Designing a minibinder for a Methanomicrobiales protein kinase

How can a small helical protein grip a surface where nonpolar side chains lie among charges and exposed backbone? It must cover the greasy parts while compensating polar groups for the water they lose. That is the problem posed by this site on a non-specific serine/threonine protein kinase from Methanomicrobiales. All structures and binding effects here are computed, and none has been measured.

Target: MPIDADIIKSLHKYEIRILHALERMMKHYRWVPEDDLRAAVKLSPPEMKYRLGNLIHRDLIRSDSVPYKGYTLVFAGYDALALSDLAGKKTISALGSMVGVGKESEIYEALGFGIVILKLHKVGQRSFQTLKTNREYMPGEGHCPWIFASAKSAKREYEALKALNGKVNVPVPIDINRHVIVMSQVSGANLIRCVLEDPDTIYRQILDEVKKAYAAGFIHGDLSEYNIMTDGETVWLIDWPQWIPPTHQNADAVLRHDLENVITYFAKKYQTKYDLEEAVSFVTKP

Starting binder: EKIDEEEIEQLKRQVKSLAKFVERLEKRGFDKKIIKKLSRAIQRMAKELANGDNPDSEEIKKLKEQIRKDQAIIAKNNPTFKYIF

Predicted complex (target, then binder):
């Protein structure tokens, strides 16, 4: 389900307070007990009942009554917290169309300082929805639910974008909140959607960007025709949460896989014969 | 109070994106008064960011807020964009 801006706009301050408390307490509980939640938010029982009812009705939280009455955020509730904070900071003012949906992310246009892109990291969203139907309770074990994995993924990508901005053609990092990155819109289209007039020139530009990233301490880790954008003259590298440093024990294998994906794509589409060892040598040399 | 060099470079790139945004609005036939006001604010921002030795951080802050207000007016008239707050 795409994000509903009207739901986010309509959230009461007490409902936001409940969502914040759930975010904190879910570090320790799969289902946050109702009495503990009420104590944390300091609302009267009638107010609490009303606000929880609204949050459930809007699909921002879920409840369970076995073995006790408890509550948990769902992705939509985490989205609401992140977008509310970004709007309060005036990083964004309006939500636009969803322009992409994948297994581990959702992409929206938005209004901020011009048109911006919101990338919502949703690591394990499909797996956690399946877990609801199978229900498991694991108190006391490492509590790193889907929301924290998603926030970590966003933090990794934002770190890469910040370090690479101005050195490598990447989306401009504007802000981050929880699992949401705000970034500039990149010109052009994904490489897979393009028909290149001069594939050799674009391939060399890709190698140049990969080399500059490598020198800055970043191996992309998921490079392919889906994560390279071009307008036919310039290339941009996007989708960085899988990056690793050149000092990583698997760095050589990961870099080779990145470059092999690109070389194979060009060979299939343009019948080019680029050499992997030449590419690796070019990227890794000072 | 002072805008750092990284933020200035980010704003320069965002100004290019804003210029494309204005072009899209002109193509769609939005209110010419609002577009003209937004275009002037974008031009003033670009000029201030190009003032390399000492960009006026208060003028930049003022222009950012003016641009946000102008965009909000456009968003109210564009069914694609819905206010979050």
């Amino acid at each position: 389900m795409p994000i509903d801006a009207d739901i986010i706009k309509s959230l009461h301050k007490y409902e936001i307070r409940i969502l914040h408390a759930l975010e904190r307490m879910m570090k320790h509980y799969r289902w946050v007990p109702e009495d503990d939640l009420r104590a944390a938010v300091k609302l009267s029982p009638p107010e609490m009942k009303y606000r929880l009812g609204n949050l459930i009705h809007r699909d921002l939280i879920r409840s369970d009554s076995v073995p006790y009455k408890g509550y948990t955020l769902v992705f939509a509730g985490y989205d609401a917290l992140a977008l509310s904070d970004l709007a309060g900071k005036k990083t964004i003012s309006a939500l636009g169309s969803m322009v992409g949906v994948g297994k581990e992310s959702e992409i929206y246009e938005a209004l901020g300082f011009g048109i911006v892109i919101l990338k919502l990291h949703k690591v394990g969203q499909r797996s956690f929805q399946t877990l609801k139907t199978n229900r498991e309770y694991m108190p006391g074990e490492g509590h790193c639910p889907w929301i924290f994995a998603s926030a970590k993924s966003a933090k990794r990508e934002y770190e890469a974008l910040k370090a690479l901005n101005g050195k490598v053609n990447v989306p401009v990092p504007i802000d981050i909140n929880r699992h949401v990155i705000v970034m500039s819109q990149v010109s052009g289209a994904n490489l897979i959607r393009c028909v290149l007039e001069d594939p050799d020139t674009i391939y060399r530009q890709i190698l140049d960007e990969v080399k500059k990233a490598y020198a800055a301490g970043f191996i992309h880790g998921d490079l392919s025709e889906y994560n390279i954008m071009t307008d036919g003259e310039t290339v941009w590298l996007i989708d960085w949460p899988q990056w690793i440093p050149p000092t990583h024990q698997n760095a050589d294998a990961v870099l080779r896989h990145d470059l092999e994906n690109v070389i194979t794509y060009f060979a299939k589409k343009y019948q080019t014969k680029y050499d992997l060892e030449e590419a690796v040598s070019f990227v890794t040399k000072p | 109070e002072k805008i750092d060099e990284e933020e200035i470079e980010q704003l320069k790139r965002q100004v290019k994106s804003l210029a494309k945004f204005v072009e899209r609005l002109e193509k769609r036939g939005f209110d010419k008064k609002i577009i003209k006001k937004l275009s002037r604010a974008i031009q003033r921002m670009a000029k201030e960011l190009a003032n390399g030795d000492n960009p006026d951080s208060e003028e930049i802050k003022k222009l950012k807020e003016q641009i946000r207000k102008d965009q909000a007016i456009i968003a109210k008239n564009n069914p694609t964009f819905k206010y979050i707050f």

Each mutant is made from, and compared with, the best design so far, called the template. Residues belong to the binder unless assigned to the target.

Mutant 1. What do Arg13→Met and Val15→Asp do in helix 1?

Result. They are predicted to weaken binding. Arg13 hydrogen-bonds to target Asn165 and rests on target Val172, while Val15 has no steady contact. The mutant cannot be placed reliably, so blaming the loss of arginine's polar group is only an inference.

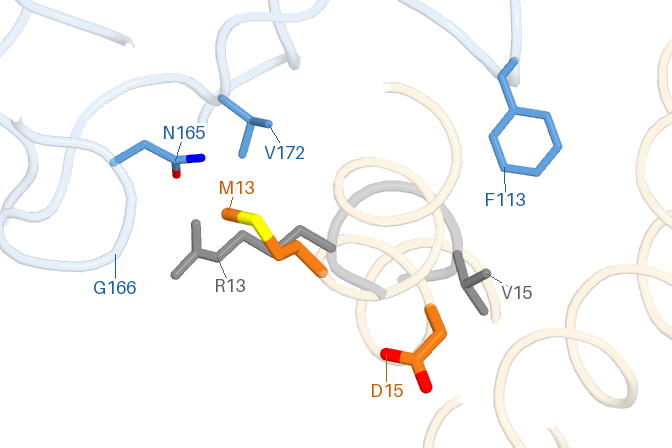
Arg13→Met and Val15→Asp laid onto the template's pose near target Asn165 and Val172, with old side chains gray, new ones orange and target residues blue. Dashes in these pictures mark polar contacts in a single prediction; the text goes by what most predictions agree on, which may be fewer bonds.

Mutant 2. What follows from Arg24→Lys in helix 1, Arg68→Phe in helix 3 and Thr80→Leu in the C-terminal loop?

Result. Computed binding is about level, and the template stays. Arg68 only grazes the target, whereas Phe68 lies against target Lys90, Ser93 and Gly112, to no net benefit. Lys24 loses arginine's faint contacts, and position 80 remains peripheral.

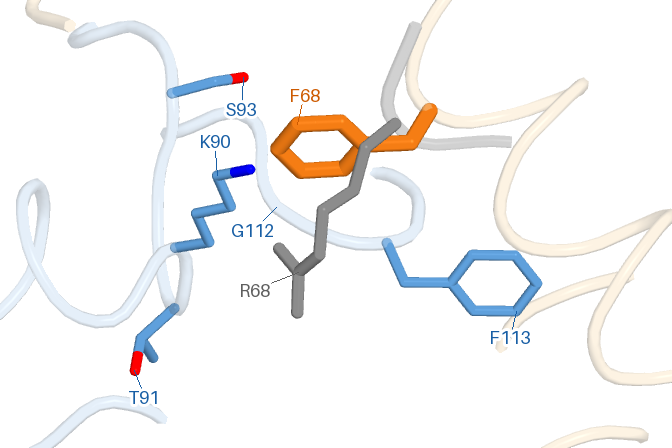
Arg68→Phe beside target Lys90, Ser93 and Gly112.

Mutant 3. How does Arg13→Asn fare with Thr80→Gln?

Result. The pair is predicted to be tolerated, without gain. The shorter Asn13 keeps target Val172 but loses the bond to target Asn165, perhaps offset by a new salt bridge from Glu6 to target Lys162. Gln80 only skims the surface.

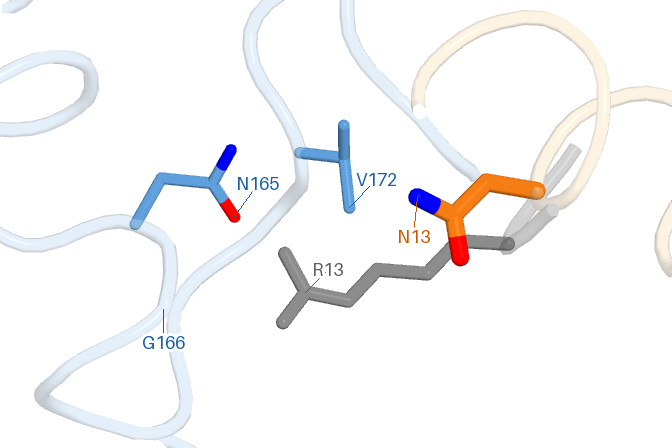
Arg13→Asn near target Asn165 and Val172.

Mutant 4. What if Arg24→Lys accompanies Met45→Ile in helix 2?

Result. The prediction is essentially unchanged. In the template, Met45 touches target Phe113 and Arg24 sits at the fringe. With no dependable pose for the mutant, contacts cannot explain the tie.

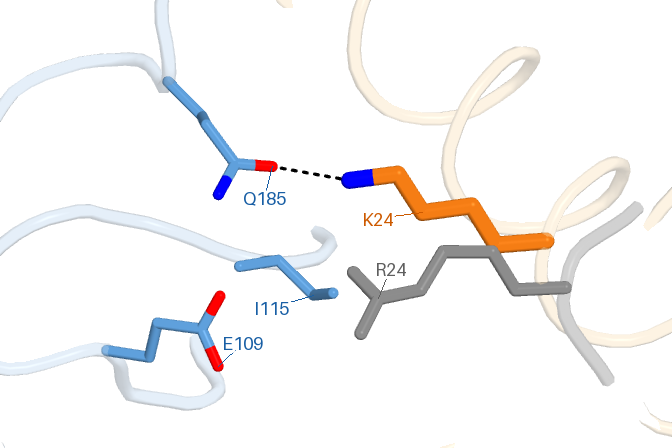
Arg24→Lys near target Glu109, Ile115 and Gln185.

Mutant 5. What about Gln10→Asp and Leu18→Tyr in helix 1, with Gln71→Trp in helix 3?

Result. The mutant comes out level in the prediction. Asp10 gains a hydrogen bond to target Asn165, and Tyr18 keeps leucine's partners. Trp71 trades hydrogen bonds to the backbone of target Gly112 and Gly114 for packing against target Gly114 and Ile115. Gains and losses may cancel.

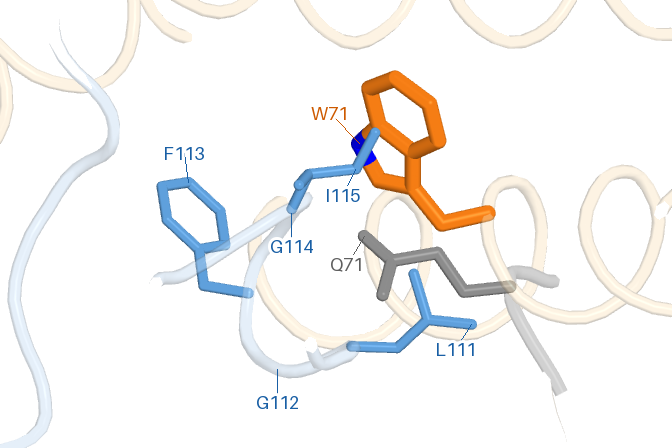
Gln71→Trp beside target Gly112, Gly114 and Ile115.

Mutant 6. How do Gln14→Arg in helix 1 and Phe81→Leu and Ile84→Phe in the loop combine?

Result. Computed binding goes down, and the pose is uncertain. In the template, Gln14 meets target Phe113 and Ile174, Phe81 covers the target's strands around Ala94 and Leu111, and Ile84 nestles among target Ile8, Ile92 and Leu95. Reshaping the loop's nonpolar residues may spoil their fit.

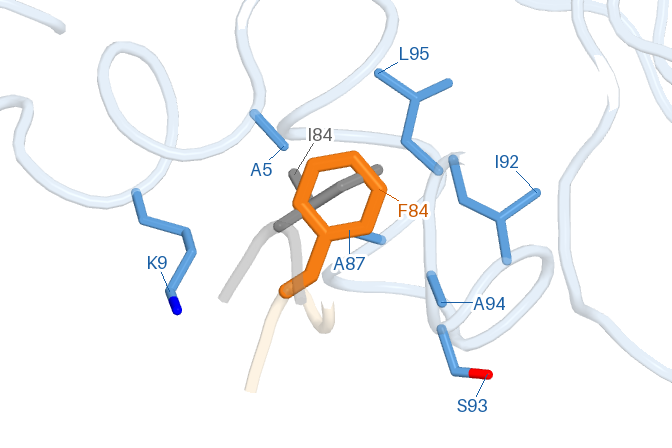
Ile84→Phe among target Ala87, Ile92 and Leu95.

Mutant 7. What happens with Leu18→Met, Met45→Phe and Phe81→Thr?

Result. The set is predicted to be damaging. Leu18 and Met45 both adjoin target Phe113, and small, polar threonine probably cannot cover what Phe81 does. Without a trustworthy pose, the cause stays open.

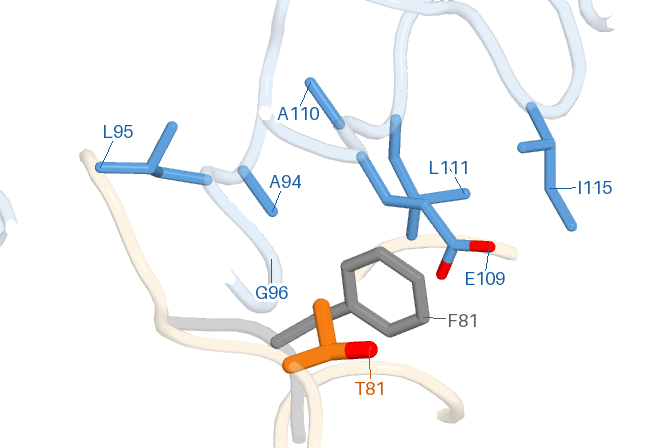
Phe81→Thr over target Ala94, Gly96 and Leu111.

Mutant 8. What does Arg13→Asn do alongside Phe85→Leu at the C-terminus?

Result. The pair is predicted to strengthen binding and enters the template. Asn13 keeps target Val172 without bonding to target Asn165, and Leu85 keeps target Ala87 but leaves target Ser93. Phe81 now reaches target Ile115, so the loop may sit better, though the contacts, mostly losses, offer no clear explanation.

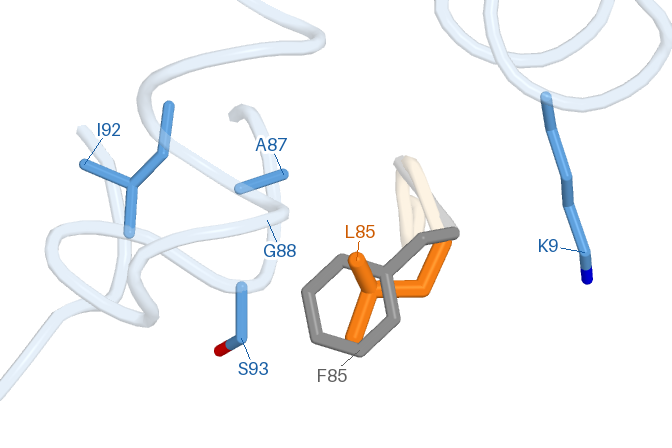
Phe85→Leu beside target Ala87 and Ser93.

Mutant 9. How does the loop respond to Phe81→Leu, Lys82→Asn and Leu85→Met?

Result. This mutant comes out behind in the prediction, with no reliable placement. Leucine lacks the broad ring of Phe81, and neutral asparagine cannot keep the salt bridge from Lys82 to target Asp6. Either could matter, as could the change beside target Ala87.

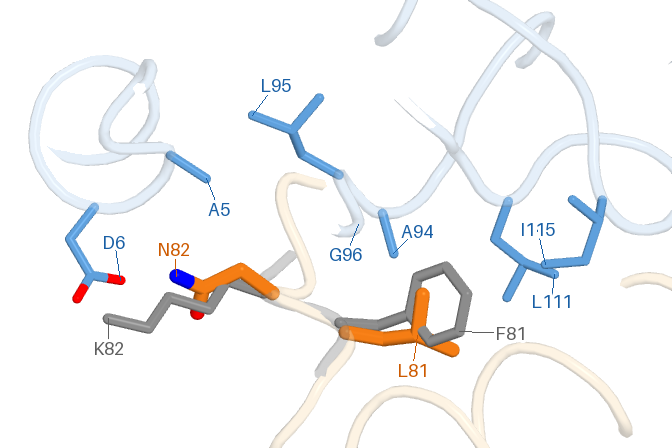
Phe81→Leu and Lys82→Asn near target Asp6, Leu95 and Leu111.

Mutant 10. What do Lys61→Asp and Arg68→Phe do in helix 3?

Result. Computed binding holds steady, and neither is kept. Position 61 makes no lasting contact either way. Phe68 settles against target Lys90, Ile92 and Ser93, again adding contact without a net advantage.

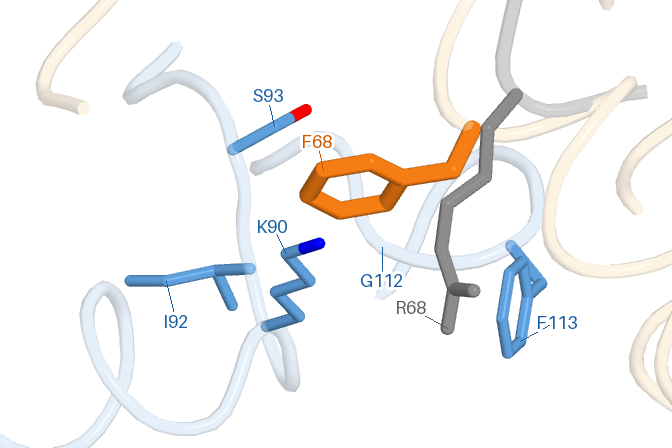
Arg68→Phe near target Lys90, Ile92 and Ser93.

Mutant 11. What comes of the charge changes Gln14→Arg and Lys20→Glu in helix 1 and Lys82→Asp in the loop?

Result. Computed binding goes up sharply, and all three join the template. Arg14 retains glutamine's contact with target Phe113, adds target Ile174, and hydrogen-bonds to the backbone of target Lys90 and Thr91. A long side chain tipped with donors suits such carbonyls. Asp82 swaps a salt bridge with target Asp6 for one with target Lys9, despite the nearby like charges of target Asp4 and Asp6. Glu20 gives up lysine's bond to target Ser187, while Asn13 gains one to target Asn165. No single substitution can be credited.

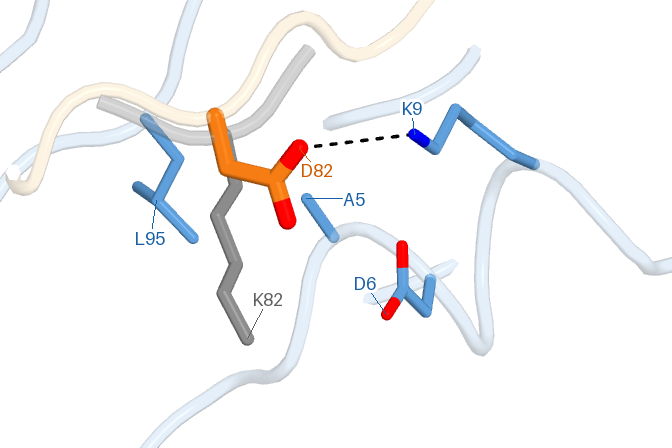
Lys82→Asp near target Asp6, Lys9 and Leu95.

Mutant 12. How does Asn13→Met fare with Arg68→Phe?

Result. The pair is predicted to weaken binding greatly, leaving the pose unresolved. Arg68 leans on target Lys90, and Asn13 hydrogen-bonds to target Asn165 and the backbone of target Pro173. Methionine lacks the amide for this and is the likelier cause, since Phe68 is tolerated in earlier mutants.

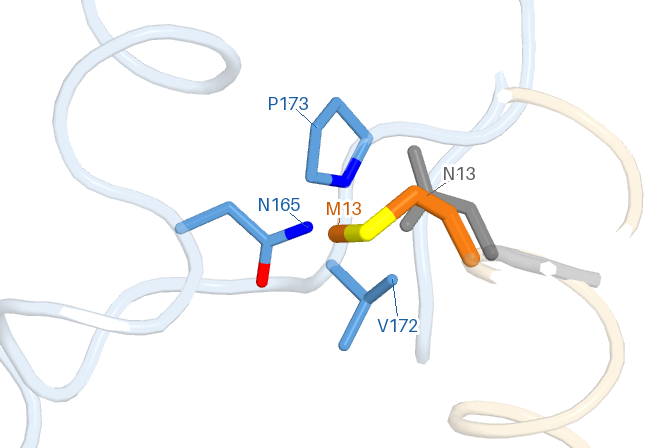
Asn13→Met laid onto the template's pose near target Asn165, Val172 and Pro173.

Mutant 13. What do Gln10→Asn and Arg28→Glu do in helix 1?

Result. Computed binding drops steeply. Gln10 hydrogen-bonds to target Asp175, but Asn10, one carbon shorter, finds no steady partner. The binder shifts, and Asn13 loses target Asn165 and Val172. Reach may be the issue, although the charge reversal at position 28 could act without contact.

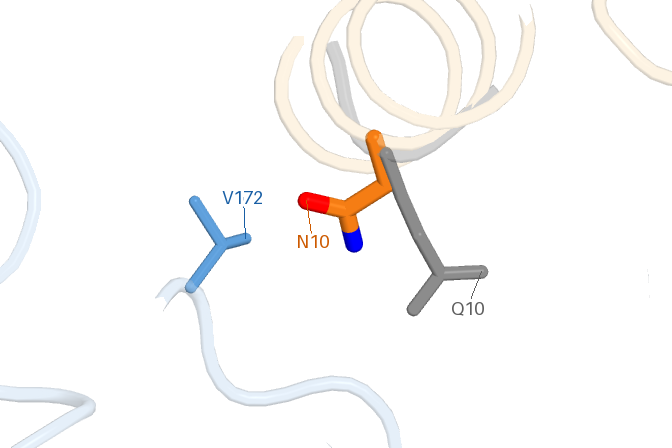
Gln10→Asn near target Val172, with the old binder laid onto the new pose.

Mutant 14. What if Arg68→Phe is paired with Ala75→Leu, also in helix 3?

Result. The pair is predicted to be advantageous and is carried forward. Position 68 moves from target Lys90 to target Phe113, and Leu75 presses on target Leu111, which alanine scarcely reaches. Better burial of nonpolar surface is a plausible reason, though neither substitution is tested alone.

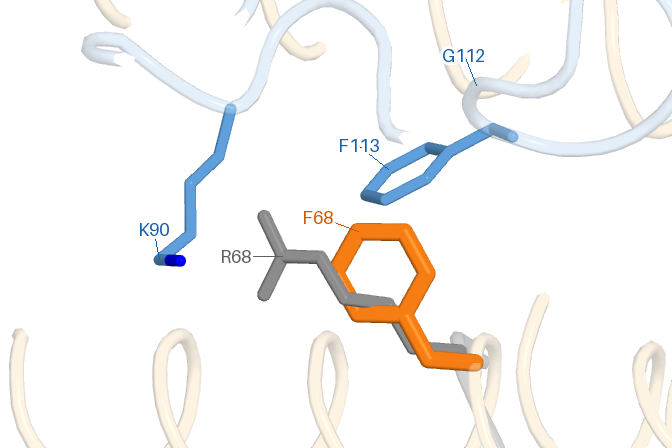
Arg68→Phe beside target Lys90, Gly112 and Phe113.

Mutant 15. What follows from Lys32→Pro in helix 2 and Ile84→His in the loop?

Result. The mutant falls far behind in the prediction. Ile84 fills a hollow lined by target Ile8, Ala87, Ile92 and Leu95 and pairs its backbone with target Ser93. His84 loses all this and takes over Asp82's backbone pairing with target Leu95. A polar ring probably suits the hollow poorly, while Pro32, outside the interface, may disturb its helix.

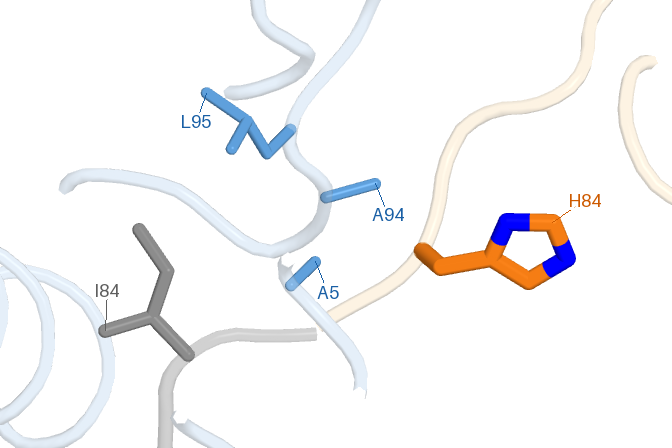
Ile84→His near target Ala94 and Leu95, with the old binder laid onto the new pose.

Mutant 16. How do Ser17→Leu in helix 1, Ala41→Thr in helix 2 and Tyr83→His in the loop combine?

Result. They are predicted to be severely damaging. His83 loses tyrosine's packing against target Ser93, Ala94 and Leu111, instead pairing its backbone with target Leu95. Position 17 exchanges target Ile174 for Val172, and position 41 stays out of contact. The binder shifts, breaking the bonds of Gln10 and Asn13 to target Asp175 and Asn165, possibly because of leucine's bulk or the rearranged loop.

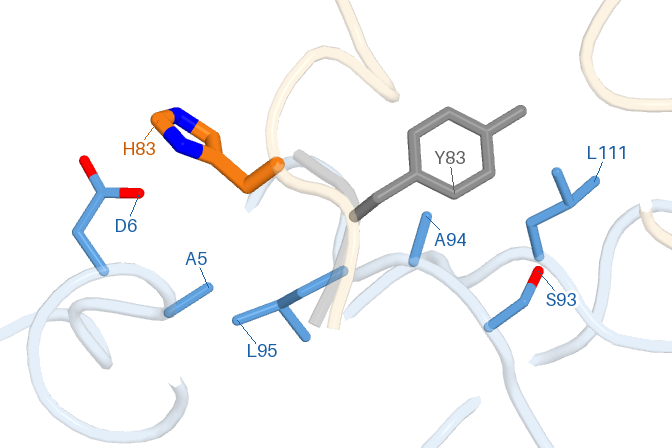
Tyr83→His near target Ser93, Ala94 and Leu111.

Mutant 17. What about Phe21→Ser in helix 1 with Phe81→Tyr in the loop?

Result. Computed binding goes far down, and no credible pose emerges. Serine is probably too small to replace Phe21 over target Gly114 and Ile115, and tyrosine may bury an unpaired hydroxyl against the target's strands.

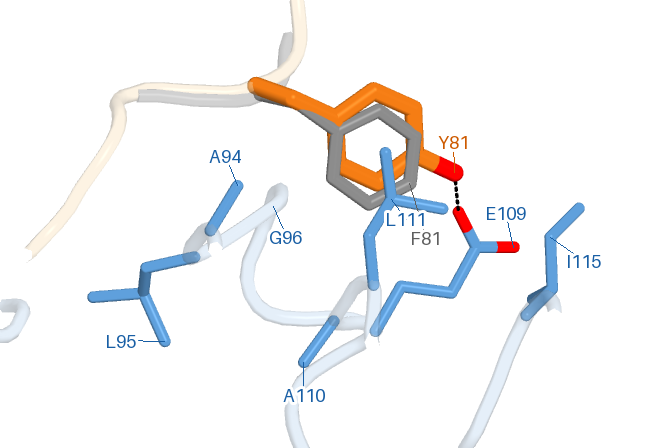
Phe81→Tyr over target Ala94, Leu111 and Ile115.

The best design is mutant 14, which comes out far ahead of the start in the prediction and has a confidently modelled interface. It carries Arg13→Asn, Gln14→Arg, Lys20→Glu, Arg68→Phe, Ala75→Leu, Lys82→Asp and Phe85→Leu.

Final binder: EKIDEEEIEQLKNRVKSLAEFVERLEKRGFDKKIIKKLSRAIQRMAKELANGDNPDSEEIKKLKEQIFKDQAIILKNNPTFDYIL

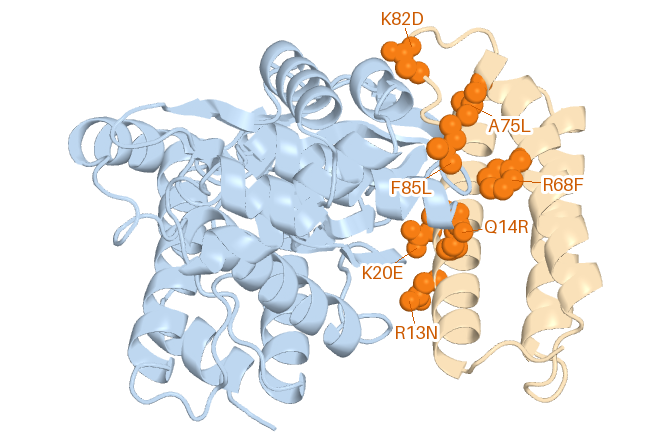
The final complex, with the target pale blue, the binder pale orange and side chains that differ from the start as orange spheres.

The predictions favor a loop that pairs its backbone with target Ser93 and Leu95, presenting aromatic Phe81 and Tyr83, branched nonpolar Ile84 and acidic Asp82. They favor nonpolar cover for the target's stretch from Leu111 to Ile115, supplied by Leu18, Phe21, Ile67, Phe68 and Leu75. On helix 1, they favor hydrogen-bonding side chains of suitable reach: Gln10 for target Asp175, Asn13 for target Asn165, and Arg14 for the target's backbone at Lys90 and Thr91.

Because substitutions always come in groups, what to avoid is inferred. The predictions disfavor designs that replace Phe81 or Ile84, put methionine at 13 or histidine at 83, shrink positions 10 or 21, or enlarge position 17.